Binder mutations against a Bacillota competence protein

The target was a competence protein from Bacillota, possibly a single domain of it.

Target sequence: MSLEEWVQYGSMVIAVTALIIKRTGMKEFVPVGLFASFYANLWCIVAATYHLWHFPSRIITALEDISVPANFVVVPIMAMFWVRYCPLRLREKLLWAFIATGVLTLTEFLLEKYSDVLMYQGGYNWYHSYLLWFFSWFVWYGFHIWINNGRRDMDSLFK

Starting minibinder: LSERQRQAIIAMLVIAEIKLLAQWRLRKAKKSGDPGDDDEIEKAEEILEKLMELEKELIKIAK

Modelled complex:
């Protein structure tokens, strides 16, 4: 089994296992997970169109230019967790985003440098991904608040 | 947002994702110019037409 296969299968297993362990209370975050999936697919199409990045080694090749493990499993679950555990204070939200983005950007940089899971193209580099991930959390959070009438979860109804 | 509106928006989101991917597949098939792709293009266009019809119904529900 190649490194690229281990990363793609392993990331899906980790994401699904985390969701199963914390499944209580996650149902209300499923819509933001679906939105994040759509958002990720849109960005992969943008990336394919403007030559920003691509996925040389894909375990699922049915969708050209699309990483199915990332866009349909890992990113949706990650968005659900980020939004659920996002602090209420803005300063803490910024820190939550900063840390989550740092972890993701470092992981992505290592995958780009040492594997064929992902490859940056043209002038695109890790700092562009850092900005994109950082912005993304707040887009997903905004969608969640909008569809839930201004609240993050049921507990906020009583505040 | 009412519960009916929320469910309609969620359904529209799923349809939007399928539509987005179908449109991308169609664009790639048309760009290739391979005559063998005509059946796939026709199938993709049929799927997109059905999705647009479904979107129209969901918009009525979401009003």
């Amino acid at each position: 089994m190649s490194l690229e296969e281990w990363v793609q299968y392993g990331s899906m297993v980790i994401a699904v296992t985390a969701l199963i362990i914390k499944r209580t209370g996650m149902k209300e975050f499923v819509p933001v997970g679906l939105f994040a999936s759509f958002y990720a697919n849109l960005w992969c199409i943008v990336a394919a169109t403007y030559h920003l990045w691509h996925f040389p080694s894909r375990i699922i090749t049915a969708l050209e230019d699309i990483s199915v493990p990332a866009n349909f499993v890992v990113v949706p679950i990650m968005a659900m967790f980020w939004v659920r555990y996002c602090p209420l204070r803005l300063r803490e939200k910024l820190l939550w985003a900063f840390i989550a983005t740092g972890v993701l950007t470092l992981t992505e940089f290592l995958l780009e440098k040492y594997s064929d899971v992902l490859m940056y193209q043209g002038g695109y580099n890790w700092y562009h991904s850092y900005l994109l991930w950082f912005f993304s959390w707040f887009v997903w959070y905004g969608f969640h608040i909008w569809i839930n009438n201004g609240r993050r979860d049921m507990d906020s109804l009583f505040k | 947002l009412s519960e009916r509106q929320r469910q309609a928006i969620i359904a529209m989101l799923v349809i939007a994702e399928i539509k987005l991917l179908a449109q991308w597949r169609l664009r790639k098939a048309k760009k290739s110019g391979d005559p063998g792709d005509d059946d796939e293009i026709e199938k993709a266009e049929e799927i997109l037409e059905k999705l647009m019809e479904l979107e129209k119904e969901l918009i009525k529900i979401a009003k």

All structures and effects on binding described here were predicted by computer, not measured.

1. The starting design, the first template, received I10H, E17D and R27K. Ile10 had packed against target Pro31 and Ile147, Glu17 had hydrogen-bonded to target Ser37 and Asn41, and Arg27 had grazed target Thr49. The variant ranked worse and was dropped. Asp17 kept those hydrogen bonds, but His10 lost Ile147, and binder Leu13 lost target Phe38 while gaining other neighbors. Disturbed hydrophobic packing may have been the cost.

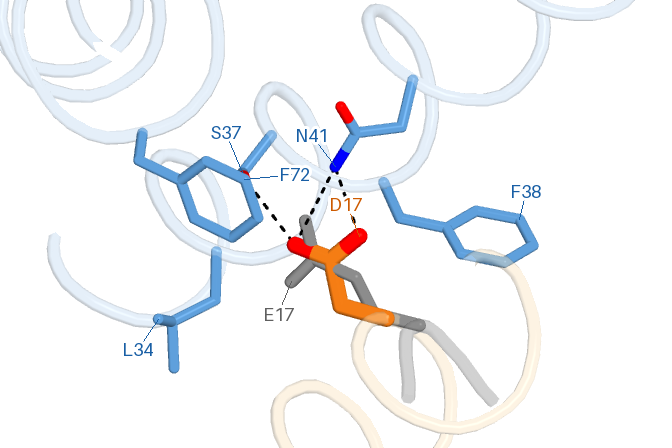
E17D near target Ser37, Phe38 and Asn41, with the old side chain gray, the new one orange and target residues blue. These views use one predicted model apiece and draw its polar contacts as dashes; the text goes by what most predictions agree on, which may be fewer bonds.

2. Next came I10Q, A16L, L20A and L21N. Ile10 had touched target Pro31 and Ile147, and Ala16 target Phe38. Leu20 had covered target Phe38, Asn41, Leu42 and Ile45, and Leu21 target Asn41, Leu63, Ile66 and Phe72. The result ranked far worse, with no reliable binding position. Replacing both leucines with small or polar residues probably stripped away too much nonpolar surface.

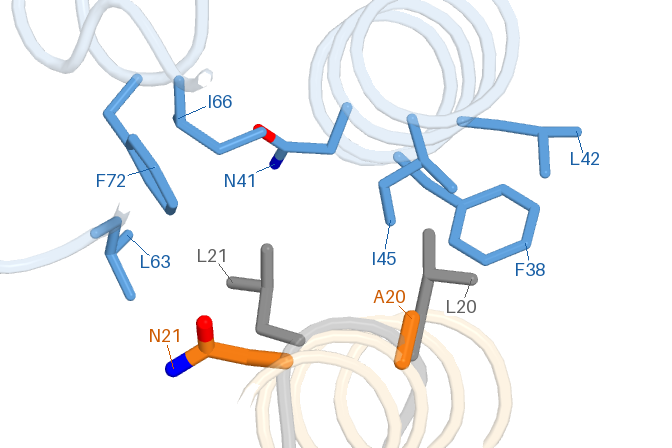
L21N and L20A overlaid on the template's pose, near target Phe38, Ile45 and Phe72.

3. This step combined R6F, L13I, A16R and R27Y. On the target, Arg6 had met Ile147, Leu13 had met Leu34, Phe35 and Phe38, Ala16 had met Phe38, and Arg27 had brushed Thr49. The variant ranked far worse and could not be placed with confidence. A long, charged arginine at 16 may have fitted poorly against Phe38, though any of the mutations could have contributed.

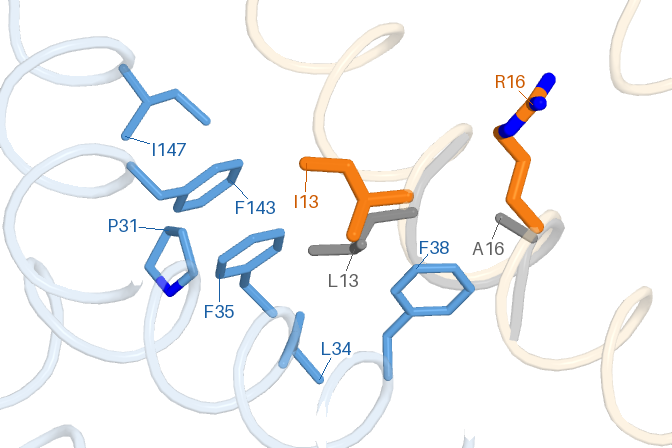
L13I and A16R overlaid on the template's pose, near target Leu34, Phe35 and Phe38.

4. L1E, L13W and L20K replaced leucines lying against target Trp146 and Ile147 (Leu1), Leu34, Phe35 and Phe38 (Leu13), and Phe38, Leu42 and Ile45 (Leu20). The ranking was far worse, and the binding mode was uncertain. Charges are costly to bury against nonpolar side chains, and tryptophan may have crowded position 13.

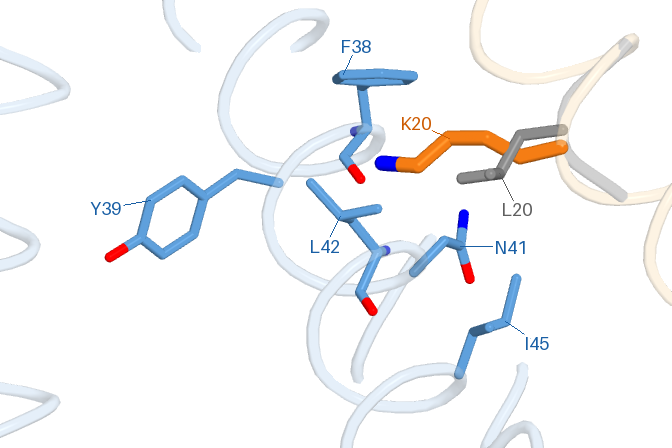
L20K overlaid on the template's pose, near target Phe38, Leu42 and Ile45.

5. L1M, E17N and W24H were tried together. Leu1 had rested on target Trp146 and Ile147, and Glu17 had hydrogen-bonded to target Ser37 and Asn41. Trp24 had packed on target Ile45 and Ala48 and hydrogen-bonded to Asp65 and the Glu64 backbone. This variant ranked better and became the template. Met1 kept the leucine's contacts, Asn17 kept the hydrogen bonds, and His24 held on to Ile45 and Asp65. Binder Arg25 gained a hydrogen bond to the backbone of target Ala62. A neutral amide at 17 plausibly avoided burying a charge, but no mutation could be credited alone.

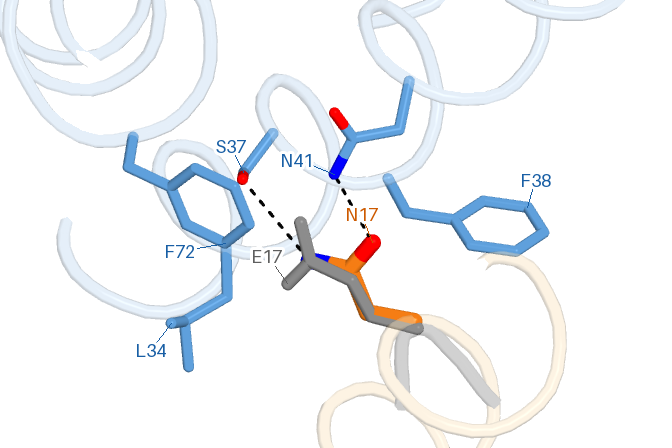
E17N near target Ser37, Phe38 and Asn41.

6. The new template received R6Q, L13Y and L21V. Here Arg6 had hydrogen-bonded to target Asn148 and the Ile147 backbone. Leu13 had sat among target Leu34, Phe35, Phe38 and Phe143, and Leu21 against target Leu63, Ile66 and Phe72. The variant ranked far worse, without a dependable placement. Glutamine and valine may have fallen short of their partners, while tyrosine brought bulk and a hydroxyl into a nonpolar site.

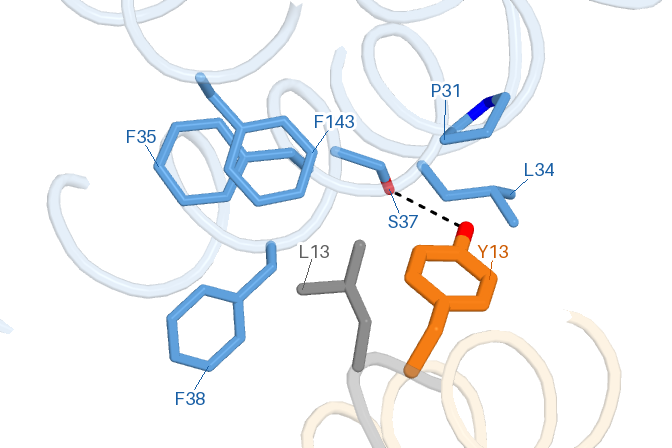
L13Y near target Leu34, Phe35, Phe38 and Phe143.

7. The mutations were M1I, R6Y, L20W and K28N. Met1 and Arg6 had gripped the target around Trp146 to Asn149, Leu20 had lain against target Phe38, Leu42 and Ile45, and Lys28 had formed salt bridges with target Glu64 and Asp65. The design ranked far worse, and its position was unresolved. Asparagine could not supply the charge pairing, and tryptophan was perhaps too large at 20.

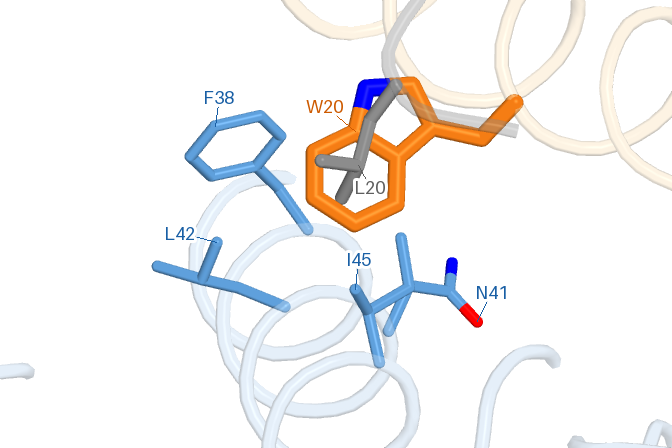
L20W near target Phe38, Asn41, Leu42 and Ile45.

8. R6K, I10M, L13A and L21F came next. On the target, Arg6 had bonded to Ile147 and Asn148, Ile10 had touched Pro31 and Ile147, Leu13 had filled the site around Phe35, and Leu21 had touched Leu63, Ile66 and Phe72. The combination ranked far worse. Ala13 only grazed Leu34, Lys6 lost the backbone hydrogen bond, Met10 traded Ile147 for Leu34, and Phe21 lost Leu63. The space left at 13 was a likely contributor.

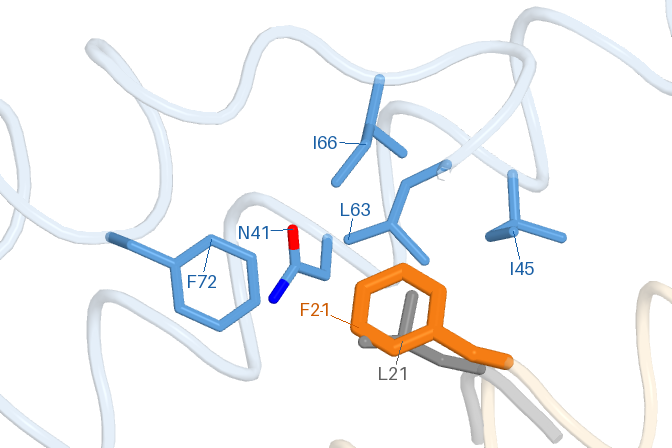
L21F near target Leu63, Ile66 and Phe72.

9. This step made N17W, L20N, H24Y and R25M. Asn17 had hydrogen-bonded to target Ser37 and Asn41, His24 to target Asp65, and Arg25 to the target's Ala62 backbone, while Leu20 had packed around target Leu42. The variant ranked far worse. The binder shifted and those interactions vanished, leaving Trp17 and Asn20 against target Phe72. The original polar contacts, together with Leu20, had probably held the helix in register.

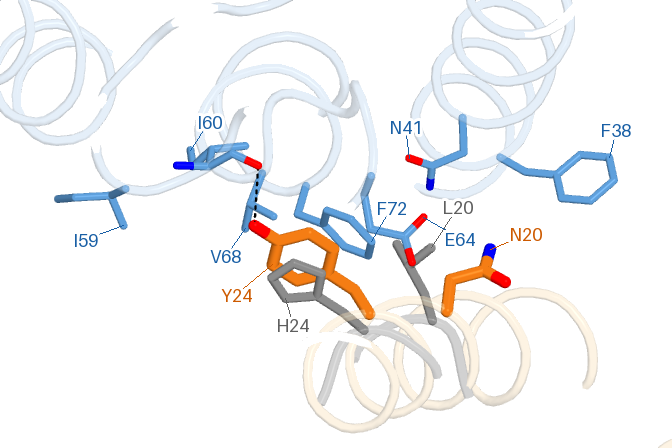
H24Y and L20N near target Val68 and Phe72, with the old binder overlaid on the new pose.

10. R6E, I10V, L13K and N17R altered residues that had contacted target Ile147 and Asn148 (Arg6), Pro31 and Ile147 (Ile10), the patch around Phe35 (Leu13), and Ser37 and Asn41 (Asn17). A far worse ranking followed, with no trustworthy complex. Lysine at 13 would have put a charge among phenylalanines, and glutamate could not donate arginine's hydrogen bonds.

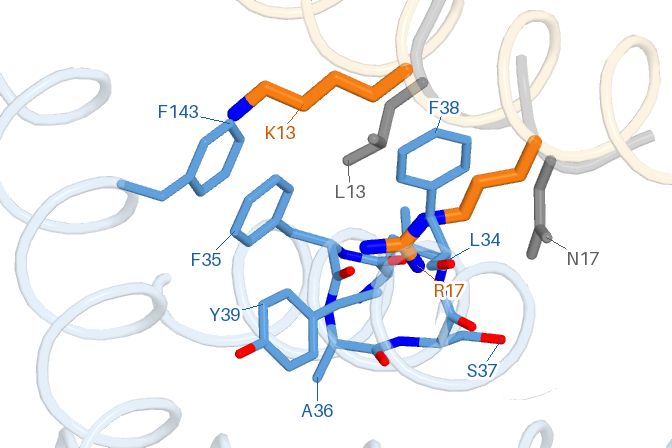
N17R and L13K overlaid on the template's pose, near target Phe35, Ser37 and Phe38.

11. E3A, I10T, L13I and K30R were combined. Glu3 and Lys30 had made no lasting target contact. Ile10 had touched target Pro31 and Ile147, and Leu13 target Leu34, Phe35, Phe38 and Phe143. The variant ranked about the same, so the template stayed. Ile13 kept all but Phe38, Thr10 kept only Pro31, and binder Arg6 lost its hydrogen bonds. Isoleucine thus seemed acceptable at 13, but the contacts did not explain why the losses cost so little.

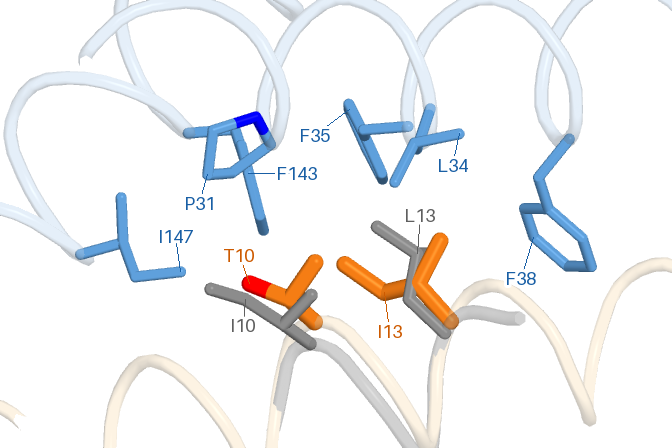
L13I and I10T near target Pro31, Phe35, Phe143 and Ile147.

12. R6E was paired with L20F and L21M. Arg6 had bonded to target Ile147 and Asn148, and the leucines had spanned the target from Phe38 and Ile45 across to Ile66 and Phe72. The design ranked far worse and had no clear binding position. Both leucine replacements were hydrophobic, so their shape, the charge reversal at 6, or both may have mattered.

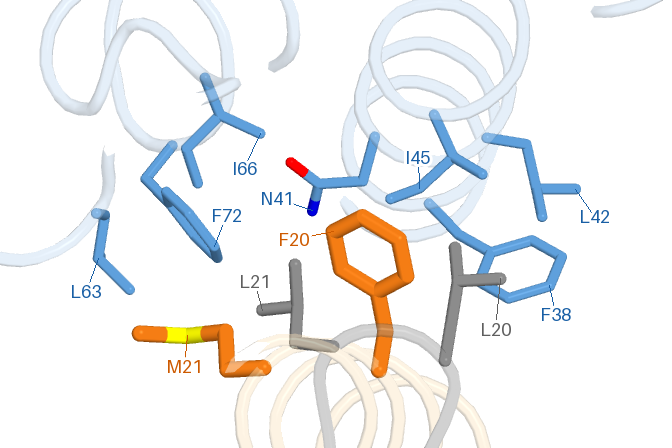
L20F and L21M near target Phe38, Ile45, Ile66 and Phe72.

13. The step introduced M1L, I10V and A16Y. Met1 had packed on target Trp146 and Ile147, Ile10 on target Pro31 and Ile147, and Ala16 on target Phe38. It ranked worse. Leu1 and Tyr16 kept the same partners, but Val10 lost Ile147 and binder Arg6 lost its hydrogen bonds. Step 11 had tolerated similar losses, so the bulk at 16 or the return to Leu1 may have contributed.

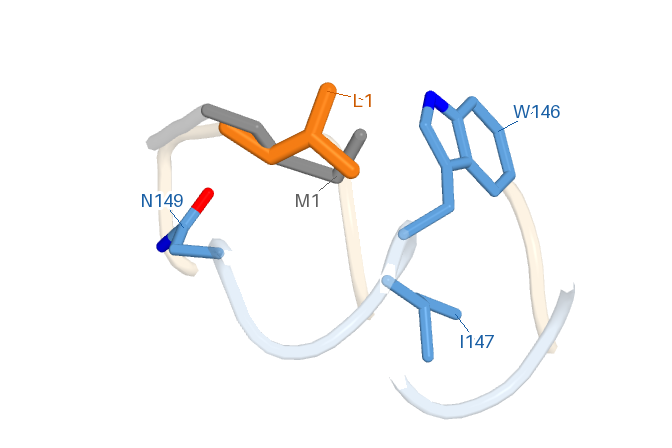
M1L near target Trp146, Ile147 and Asn149.

14. L13I, I15V, K30R and I47L were made together. Only Leu13 had steadily touched the target, at Leu34, Phe35, Phe38 and Phe143. The variant ranked better and took over as the template. Ile13 packed on Leu34, Phe35 and Phe143, while the other new residues stayed off the interface. Unlike in step 11, Ile10 and the Arg6 hydrogen bonds were preserved, which may have let a benefit show. The contacts alone did not account for the gain.

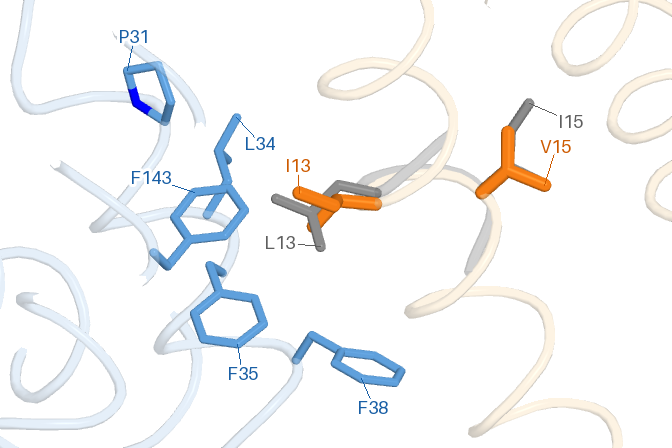
L13I and I15V, with target Leu34, Phe35, Phe38 and Phe143.

15. M1W, I10Y, A16W and N17W followed. On the target, Met1 had touched Trp146, Ile10 Pro31 and Ile147, and Ala16 Phe38, while Asn17 had bonded to Ser37 and Asn41. The result ranked far worse, and no convincing placement emerged. So many large rings probably kept the helix from seating.

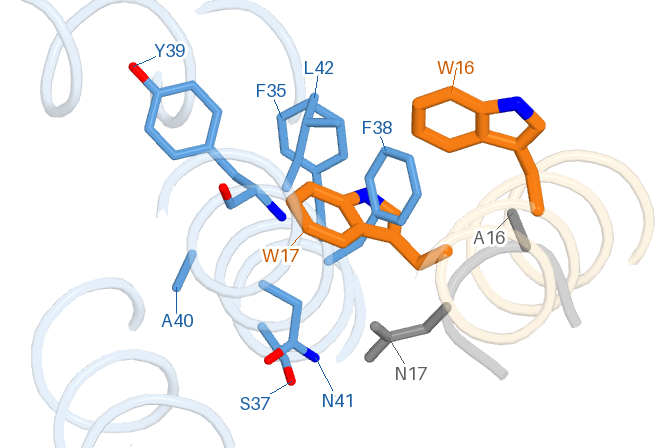
N17W and A16W overlaid on the template's pose, near target Ser37, Phe38 and Asn41.

16. The template received M1P, I10T, A16L and L26A. Met1 had rested on target Trp146, Ile10 on target Pro31 and Ile147, and Ala16 on target Phe38, whereas Leu26 had no steady partner. This ranked far worse. Pro1 only skimmed the target, Thr10 lost Ile147, and binder Arg6 lost its backbone hydrogen bond, although Leu16 still met Phe38. The binder's N-terminal end had probably loosened.

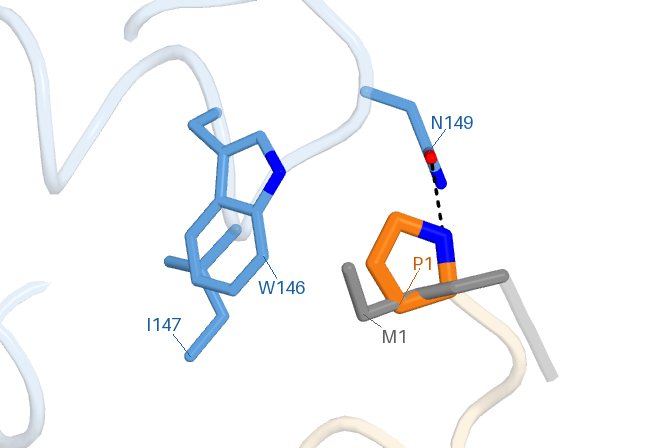
M1P near target Trp146, Ile147 and Asn149.

17. M1P was combined with Q23N, K28H and L47M. Met1 had packed on target Trp146 and Lys28 had formed a salt bridge with target Asp65, while Gln23 and Leu47 had no steady target contact. The variant ranked far worse. Pro1 made a backbone hydrogen bond to target Asn149 but lacked the Trp146 packing. His28 offered Asp65 a hydrogen bond in place of the salt bridge, and binder His24 gained one to the target's Glu64 backbone. These apparently did not make up for the losses.

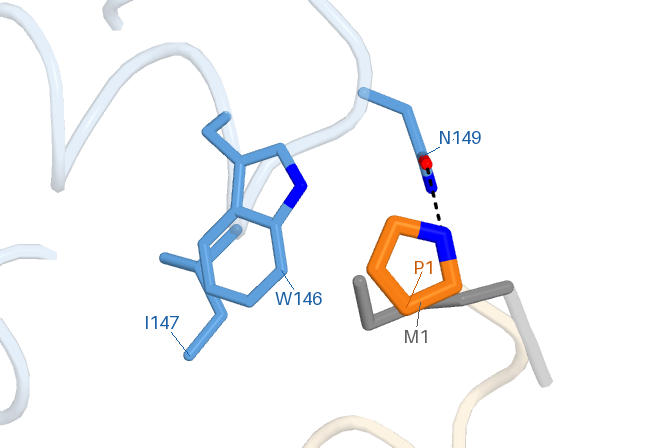
M1P beside target Trp146, Ile147 and Asn149.

The best design came from step 14 and ranked better than the start, with a confidently predicted interface. It carried L1M, E17N and W24H from step 5, plus L13I, I15V, K30R and I47L.

Final sequence: MSERQRQAIIAMIVVANIKLLAQHRLRKARKSGDPGDDDEIEKAEELLEKLMELEKELIKIAK

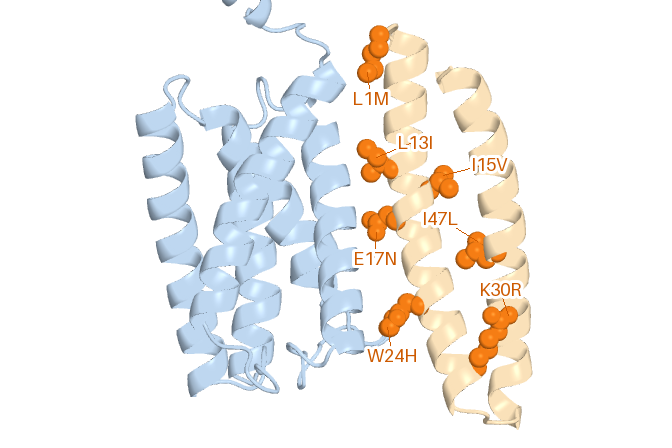
The final complex, with the target pale blue, the binder pale orange and side chains that differ from the start as orange spheres.

The predictions favored a first helix lined with medium-sized hydrophobic side chains. Met1 and Ile9 covered target Trp146, Ile10 met target Pro31 and Ile147, and Ile13 met target Leu34, Phe35 and Phe143. Leu20 lay on target Phe38, Leu42 and Ile45, and Leu21 on target Ile66 and Phe72. A small Ala16 sufficed beside target Phe38.

The favored polar residues each had a partner on the target: Arg6 with Asn148 and the Ile147 backbone, a neutral Asn17 with Ser37 and Asn41, His24 and a positive Lys28 with Asp65, and Arg25 with the Ala62 backbone.

The predictions disfavored variants with proline at 1, larger residues at 16, charges or large rings at 13 and 20, alanine at 13, tryptophan or arginine at 17, or any tested replacement of Arg6, Leu20, Leu21 or Lys28. Because every step changed several residues, these preferences were inferred from combinations and were not established position by position.